Q: The target is a DUF3617 family protein from Alphaproteobacteria, possibly a single domain of it: MIRARAALLIGALALATGPAAFGQEETLKAPPVLAGIWVFEADLNEACTFDGQARLMPTETEGEYGCELTARQDCPAIDVTYVVEQSCRASVEEDVLTVRSEIQNFLQGEPSAFYTPDNFQLRIESDSRMDGVLVGADIYPAVWQRADGAIS

The starting design is a 66-residue minibinder: QKYSEEVLKTIIIQFFRLPPNVEGFKEAVRKILKLYEENKEVFNKYMTEEQKKRLAKFEKEIEAEE

Predicted starting complex, target first:
């Protein structure tokens, strides 16, 4: 009889809205805090090495991050290396982090219209690991691992 | 020196990402042309028509300098 549903609409009996009034309100787990420093790598089928570092910075909007990343690519078969600084934005939808990047600076070589930004789509496995794909010139498996240590 | 088809595909993709003015570009072109000669079917499968035209242009530029 005294279900918590009626407590808001009618306010009929404050005493009857006791401890179970909105006890069915689901206690949401806080999502992992992703802010910090991450190292990443992608599997370019052993043709090239691709690795780098990203910093995720919290914003005023929950589940949205500013970010900066630097990616290094080395392709031994053609003896070329370059390093690209990128700004990015990252957003969480469910358990997926989507990273969209914009090229800021080539630390090696001239800016290129043929260099597409390095984007990612990652499943959040924990507060220290994300797995998914690099979405750039093609799609490659990628891993992000937290690099900033917490004081233990 | 033998690359699988999947590795060759990746090398092709990453080569065409390079700006032509990067240090070592001409040597990268020479290496790609050698791989092409050795793996024509794979290269022709994965290169776009524009990429084929670009590679031919780079080859001519290298030949003109030699």
């Amino acid at each position: 009889m005294i279900r918590a549903r009626a407590a808001l609409l009618i306010g009929a009996l404050a005493l009857a809205t006791g401890p179970a009034a909105f006890g069915q309100e689901e206690t949401l787990k806080a999502p992992p805090v992703l802010a910090g420093i991450w190292v990443f790598e992608a599997d370019l089928n052993e043709a090239c090495t691709f690795d780098g570092q990203a910093r995720l910075m919290p914003t005023e909007t929950e589940g949205e991050y500013g970010c900066e990343l630097t990616a290094r690519q080395d392709c031994p078969a053609i003896d070329v290396t370059y390093v690209v600084e990128q700004s990015c934005r990252a957003s969480v939808e469910e358990d997926v982090l989507t990273v969209r990047s914009e090229i800021q600076n080539f630390l090696q070589g001239e800016p290129s219209a043929f260099y597409t930004p390095d984007n990612f789509q990652l499943r959040i496995e924990s507060d220290s690991r994300m797995d998914g794909v690099l979405v750039g010139a093609d799609i490659y498996p990628a891993v992000w691992q937290r690099a900033d240590g917490a004081i233990s | 020196q033998k690359y699988s088809e999947e590795v060759l595909k990746t090398i092709i993709i990453q080569f065409f990402r390079l700006p032509p003015n990067v240090e070592g570009f001409k040597e990268a072109v020479r290496k790609i042309l050698k791989l092409y000669e050795e793996n024509k079917e794979v290269f022709n499968k994965y290169m776009t028509e524009e990429q084929k035209k670009r590679l031919a242009k780079f080859e001519k530029e290298i030949e003109a300098e030699e």

Where do they meet?

A: Binder helix 1 lies across target strands and loops, from Leu44, Asn45 and Ala47 past Gln73 to Tyr115 and Asp118. Helix 2 rests against the target's Ile78. All structures and outcomes here are predicted rather than measured, so real binding may differ.

Q: What does E6D do in helix 1?

A: It ranks about the same as the start, which remains the current lead. The shorter aspartate only grazes target Asn45, where glutamate packs, and binder Phe15 loses contact with target Ile78, at no evident cost.

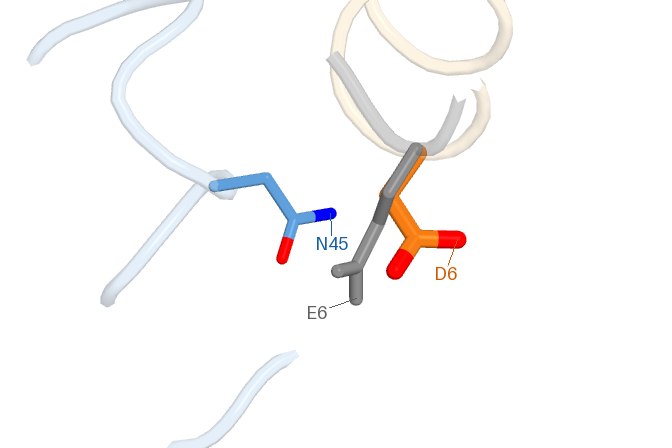
E6D beside target Asn45, with the old side chain gray, the new one orange and target residues blue. Dashes in these pictures mark polar contacts in a single prediction; the text follows the consensus of the predictions, so the two can differ.

Q: And I32N, in helix 2?

A: The predicted effect is negative. Isoleucine makes a hydrophobic contact with target Ile78, which polar asparagine probably suits less well, though this candidate cannot be placed reliably.

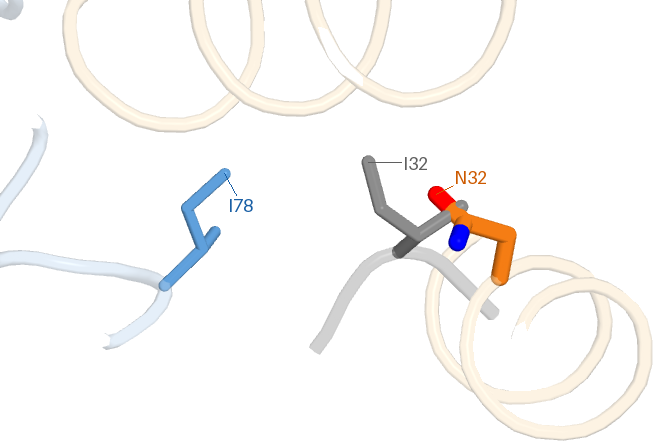
I32N beside target Ile78.

Q: What about P19H, in the loop after helix 1?

A: The ranking hardly moves. Proline rests on target Ser112. Histidine also reaches the target's Glu110 and Pro111, and its backbone hydrogen-bonds to Tyr82, but the wider contact brings no advantage.

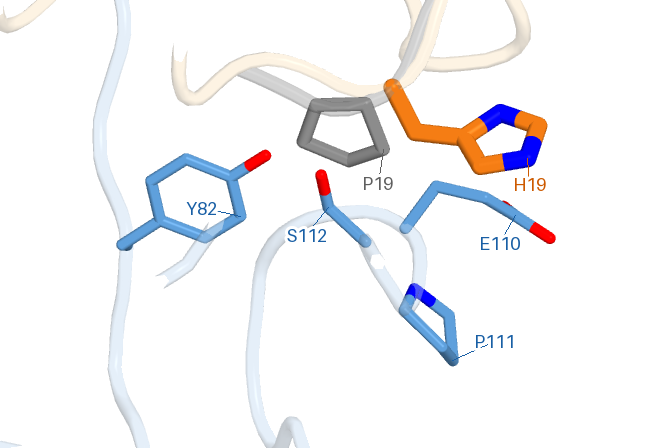
P19H with target Tyr82, Glu110, Pro111 and Ser112.

Q: How does N21K fare in the same loop?

A: It is computed to be neutral. Both side chains lie against target Glu110, and lysine forms no salt bridge despite its complementary charge.

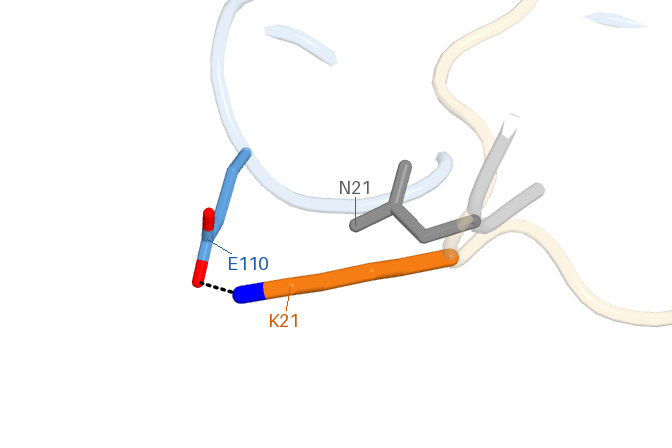
N21K beside target Glu110.

Q: What happens with R17P, in helix 1?

A: It is predicted to bind worse. Arginine forms a salt bridge with the target's Asp118, hydrogen-bonds to its Gln73 and Thr116 backbone, and packs against its Tyr115 and Ala137. The candidate's pose is uncertain, but proline cannot supply that polar network and may distort the helix.

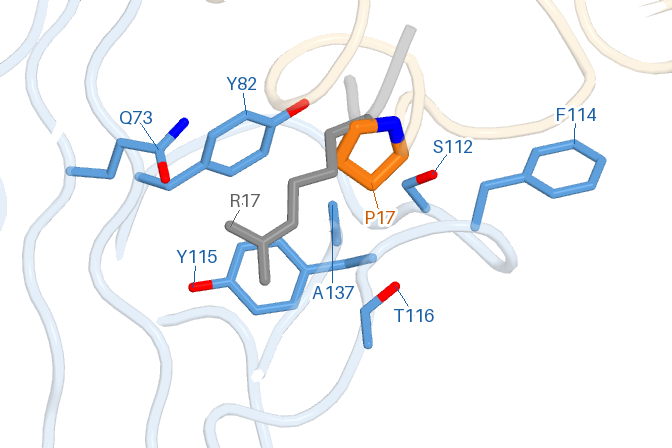
R17P among target residues including Gln73, Tyr115, Thr116 and Ala137.

Q: What does E6F do?

A: Expected affinity is essentially unchanged. Phenylalanine leans on target Asn45 as glutamate does, so trading the acid for an aromatic ring seems to offer little.

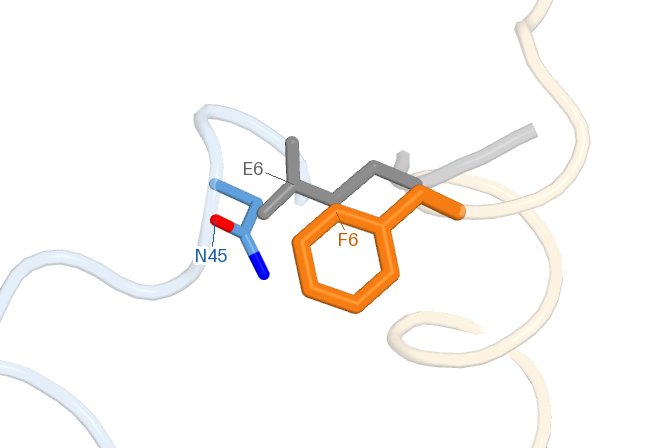
E6F beside target Asn45.

Q: And T10K, a turn further along helix 1?

A: This candidate ranks worse. Threonine nestles among the target's Leu44, Ala47 and Tyr140 while hydrogen-bonding to Asn45. Lysine may be too long for that niche, although there is no dependable pose to show it.

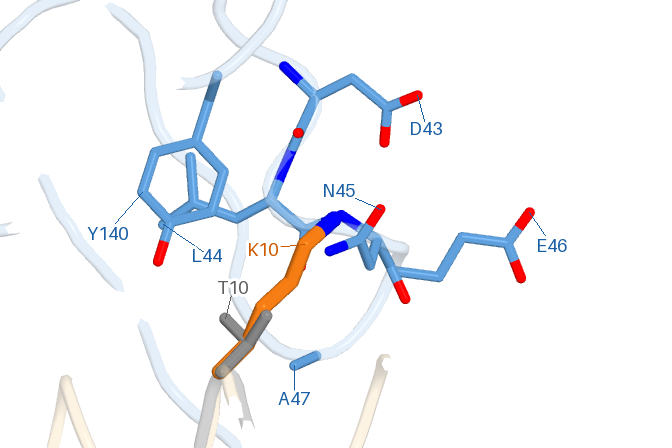
T10K laid onto the earlier design's pose, near target Leu44, Asn45, Ala47 and Tyr140.

Q: What about V7T, in the same helix?

A: It ranks better and becomes the current lead. Threonine keeps valine's branched shape and its contact with target Ala47, while adding a hydrogen bond to the backbone of target Asn45. That bond plausibly explains the gain, which comes even though binder Phe15 loses contact with target Ile78.

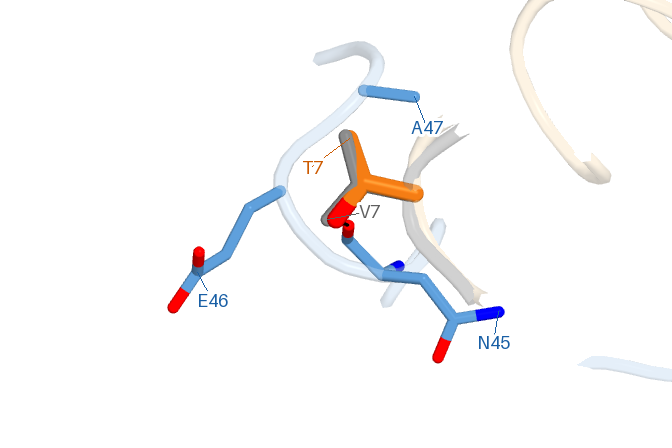
V7T with target Asn45, Glu46 and Ala47.

Q: With Thr7 carried forward, how does R17M fare?

A: It is computed to be unfavorable. Methionine still packs against the target's Tyr115 and Ala137, but loses the Asp118 salt bridge and the hydrogen bond to the Thr116 backbone. Binder Phe15 regains target Ile78, yet packing apparently cannot replace those polar bonds.

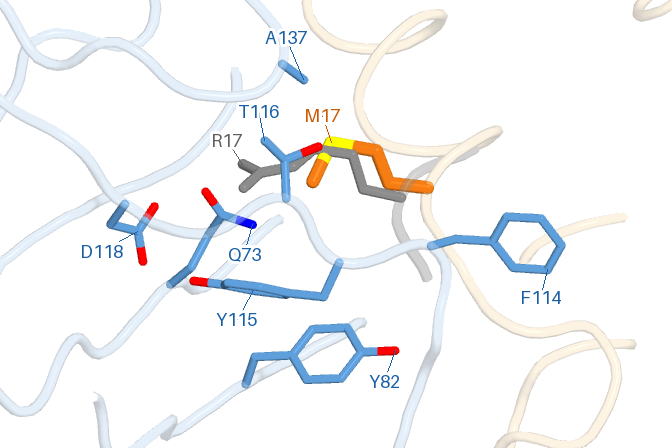
R17M near target Tyr115, Thr116, Asp118 and Ala137.

Q: And K9L, also in helix 1?

A: This mutation is expected to reduce affinity. Lysine pairs with target Asp138, whereas leucine finds no lasting partner, so the missing salt bridge is the likely cause.

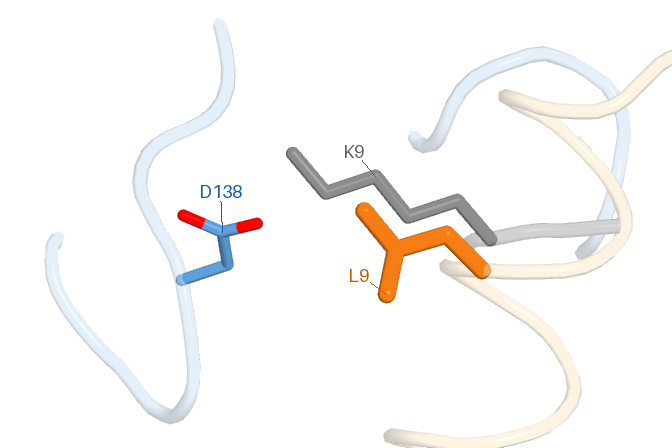
K9L beside target Asp138.

Q: What does R17F do?

A: It ranks far worse, and its placement is unreliable. A rigid, uncharged ring presumably cannot stand in for arginine's bonds to the target's Asp118 and Thr116 backbone.

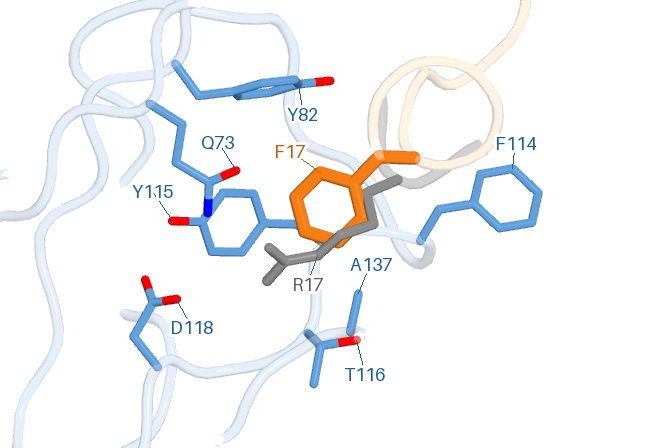
R17F near target Tyr115, Thr116, Asp118 and Ala137.

Q: How about T10A?

A: The predicted effect is strongly negative, with no trustworthy pose. Alanine lacks the hydroxyl that bonds to target Asn45 and has less bulk for packing. Together with T10K, this suggests that the niche needs a compact polar side chain.

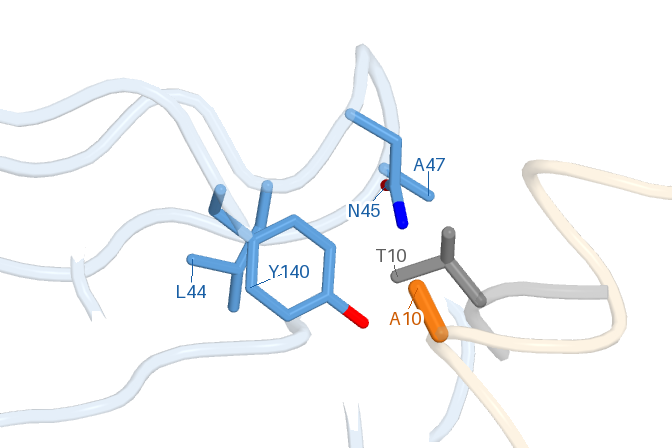
T10A with target Leu44, Asn45, Ala47 and Tyr140.

Q: What happens with E6K?

A: It is predicted to bind far better and joins V7T in the current lead. Lysine lies against target Asn45, as glutamate does. Elsewhere, binder Phe15 regains target Ile78, binder Arg17 hydrogen-bonds to target Tyr115, and binder Asn21 reaches target Gly109.

The local contact does not explain so large a gain. Since aspartate and phenylalanine both make little difference, the positive charge itself may help, by complementing a site rich in acidic residues.

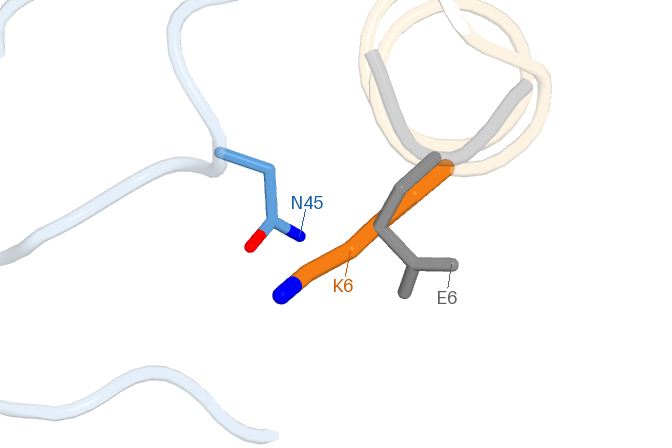
E6K beside target Asn45.

Q: On that background, what does R17K do?

A: It is expected to reduce affinity sharply. Lysine packs against the target's Tyr115 and Ala137 but loses the Asp118 salt bridge and the hydrogen bonds to Gln73, Tyr115 and the Thr116 backbone. Charge alone seems insufficient here, probably because arginine's longer reach and flat guanidinium group engage several partners at once.

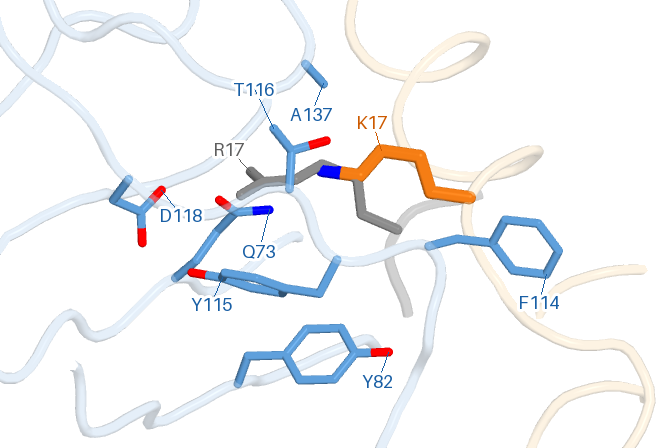
R17K near target Gln73, Tyr115, Thr116, Asp118 and Ala137.

Q: And A28S, in helix 2?

A: It is computed to be highly unfavorable. Alanine packs against target Ile78, while serine hydrogen-bonds to that residue's backbone. Binder Arg17 gains a backbone hydrogen bond to target Ser112 but loses its bond to Tyr115, and binder Gln14 and Pro19 lose target Leu44 and Phe106, respectively. A hydroxyl may be costly to bury here, or may shift the wider interface.

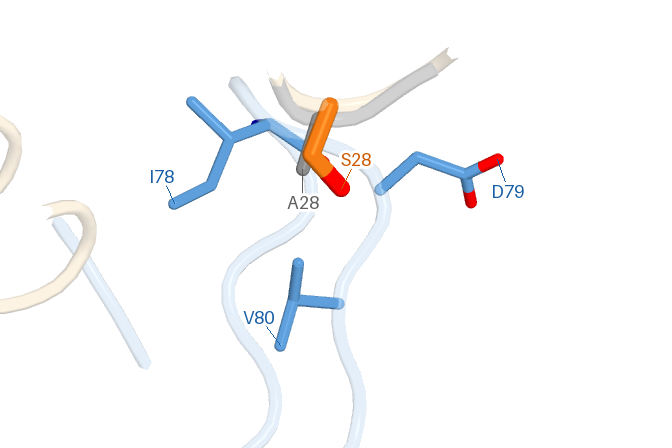
A28S with target Ile78, Asp79 and Val80.

Q: What about F58Y, in helix 4?

A: It ranks roughly level with the current lead. Phenylalanine has no consistent target contact, and tyrosine merely brushes target Phe114. Binder Asn21 loses target Gly109 without apparent consequence.

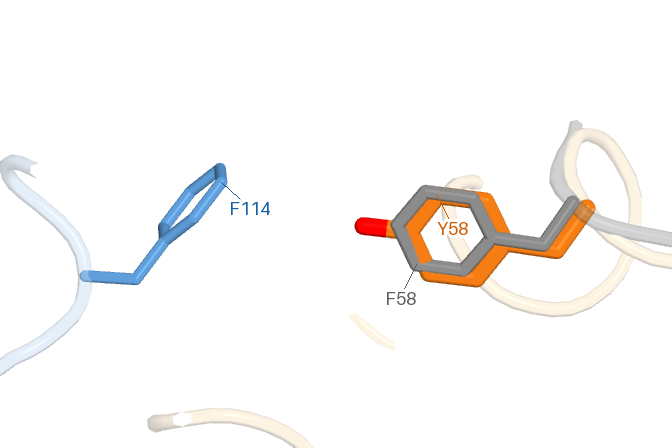
F58Y beside target Phe114.

Q: How does Q14R fare in helix 1?

A: The candidate is predicted to bind much worse. Like glutamine, arginine contacts the target's Leu44 and Cys48 and hydrogen-bonds to Gln73, and it adds packing against Gln73 and Cys75. However, binder Arg17 loses its own bond to target Gln73, suggesting that a large, like-charged neighbor disturbs it.

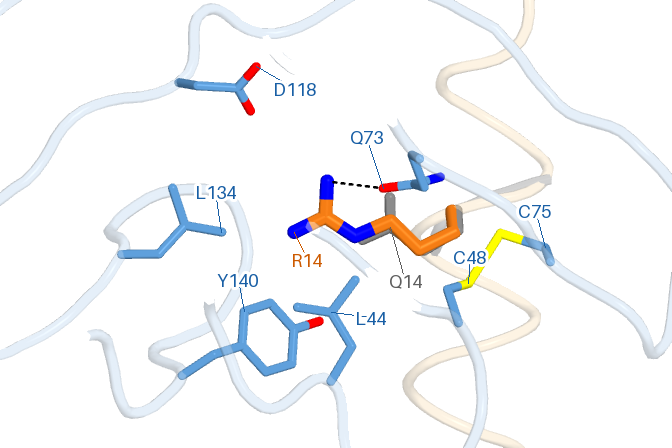
Q14R among target residues including Leu44, Cys48, Gln73 and Cys75.

Q: What does P19V/E27R do, changing the loop and helix 2 together?

A: The pair is expected to enhance affinity greatly, and both mutations enter the current lead. Valine gives up proline's contacts with target Phe106 and Ser112 and only skims Val80. Binder Arg27 forms a salt bridge with target Asp79, whereas glutamate has no stable partner.

Binder Arg17 adds a hydrogen bond to target Thr116, and binder Leu18 gains packing against target Tyr115 and a backbone hydrogen bond to Tyr82. Meanwhile, binder Lys9, Asn21 and Val22 lose target Asp138, Gly109 and Gln108, respectively. The new salt bridge and a resettled loop could each contribute, but neither mutation is assessed alone.

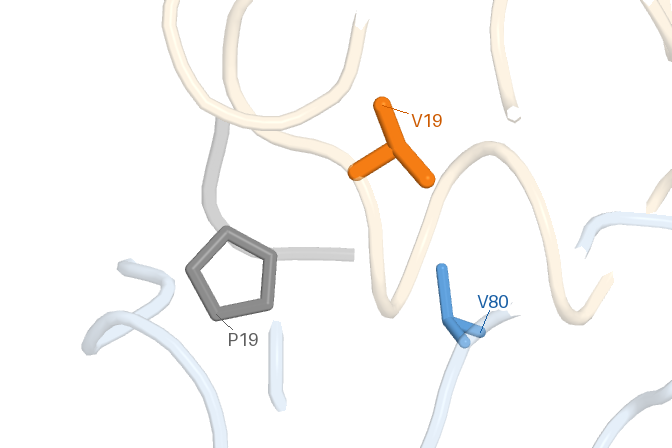
P19V beside target Val80, with the old binder laid onto the new pose.

Q: And N21Q?

A: The predicted effect is negligible, so the current lead stays. Asparagine now has no persistent target contact, and the longer glutamine only just reaches target Glu110. Binder Phe25 also loses contact with target Tyr82.

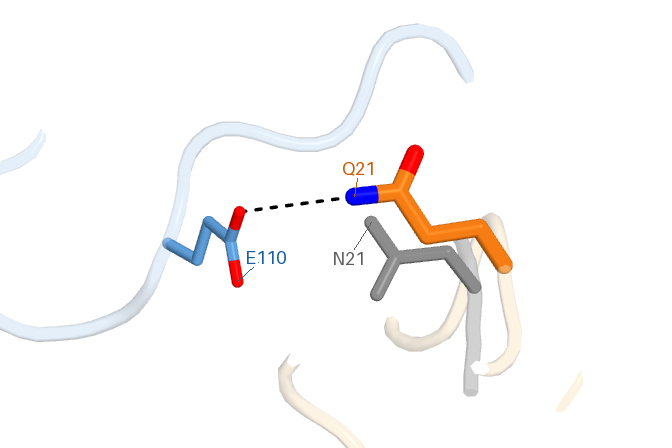
N21Q beside target Glu110.

Q: Which design ranks best overall?

A: The one carrying E6K/V7T/P19V/E27R, which ranks far better than the start and has a confidently predicted interface: QKYSEKTLKTIIIQFFRLVPNVEGFKRAVRKILKLYEENKEVFNKYMTEEQKKRLAKFEKEIEAEE

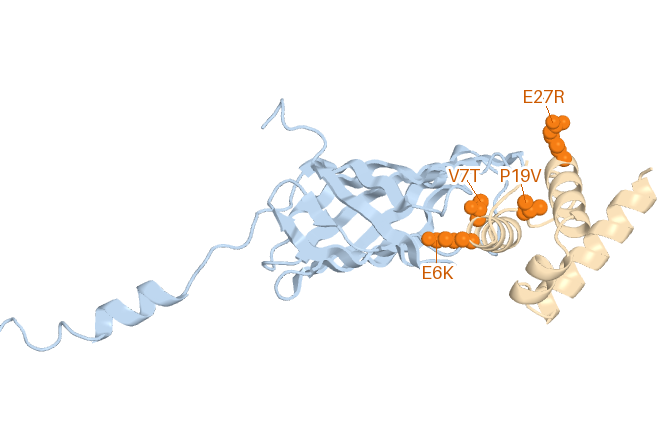
The final complex, with the target pale blue, the binder pale orange and side chains that differ from the start as orange spheres.

Q: So what does this target want from a binder?

A: The predictions favor a helix with closely fitted polar side chains: Thr7 and Thr10 bonding to target Asn45, Gln14 to target Gln73, and Arg17 to the target's Gln73, Thr116 and Asp118. Nonpolar packing surrounds them, with binder Ile11 against target Ala47 and Ala77, binder Leu18 against target Val80 and Tyr82, and binder Phe15, Ala28 and Ile32 around target Ile78.

They also favor lysine at binder position 6, and Arg27 facing target Asp79 in combination with Val19. Lysine is preferred to leucine at position 9, although its salt bridge is absent from the final complex. Binder positions 21 and 58 seem indifferent to the mutations tried.

The predictions argue against replacing the binder's Arg17, even with lysine, swapping Thr10 for alanine or lysine, putting arginine at position 14, or making positions 28 and 32 polar. An added contact appears to count for less than keeping the central polar network and its surrounding packing intact.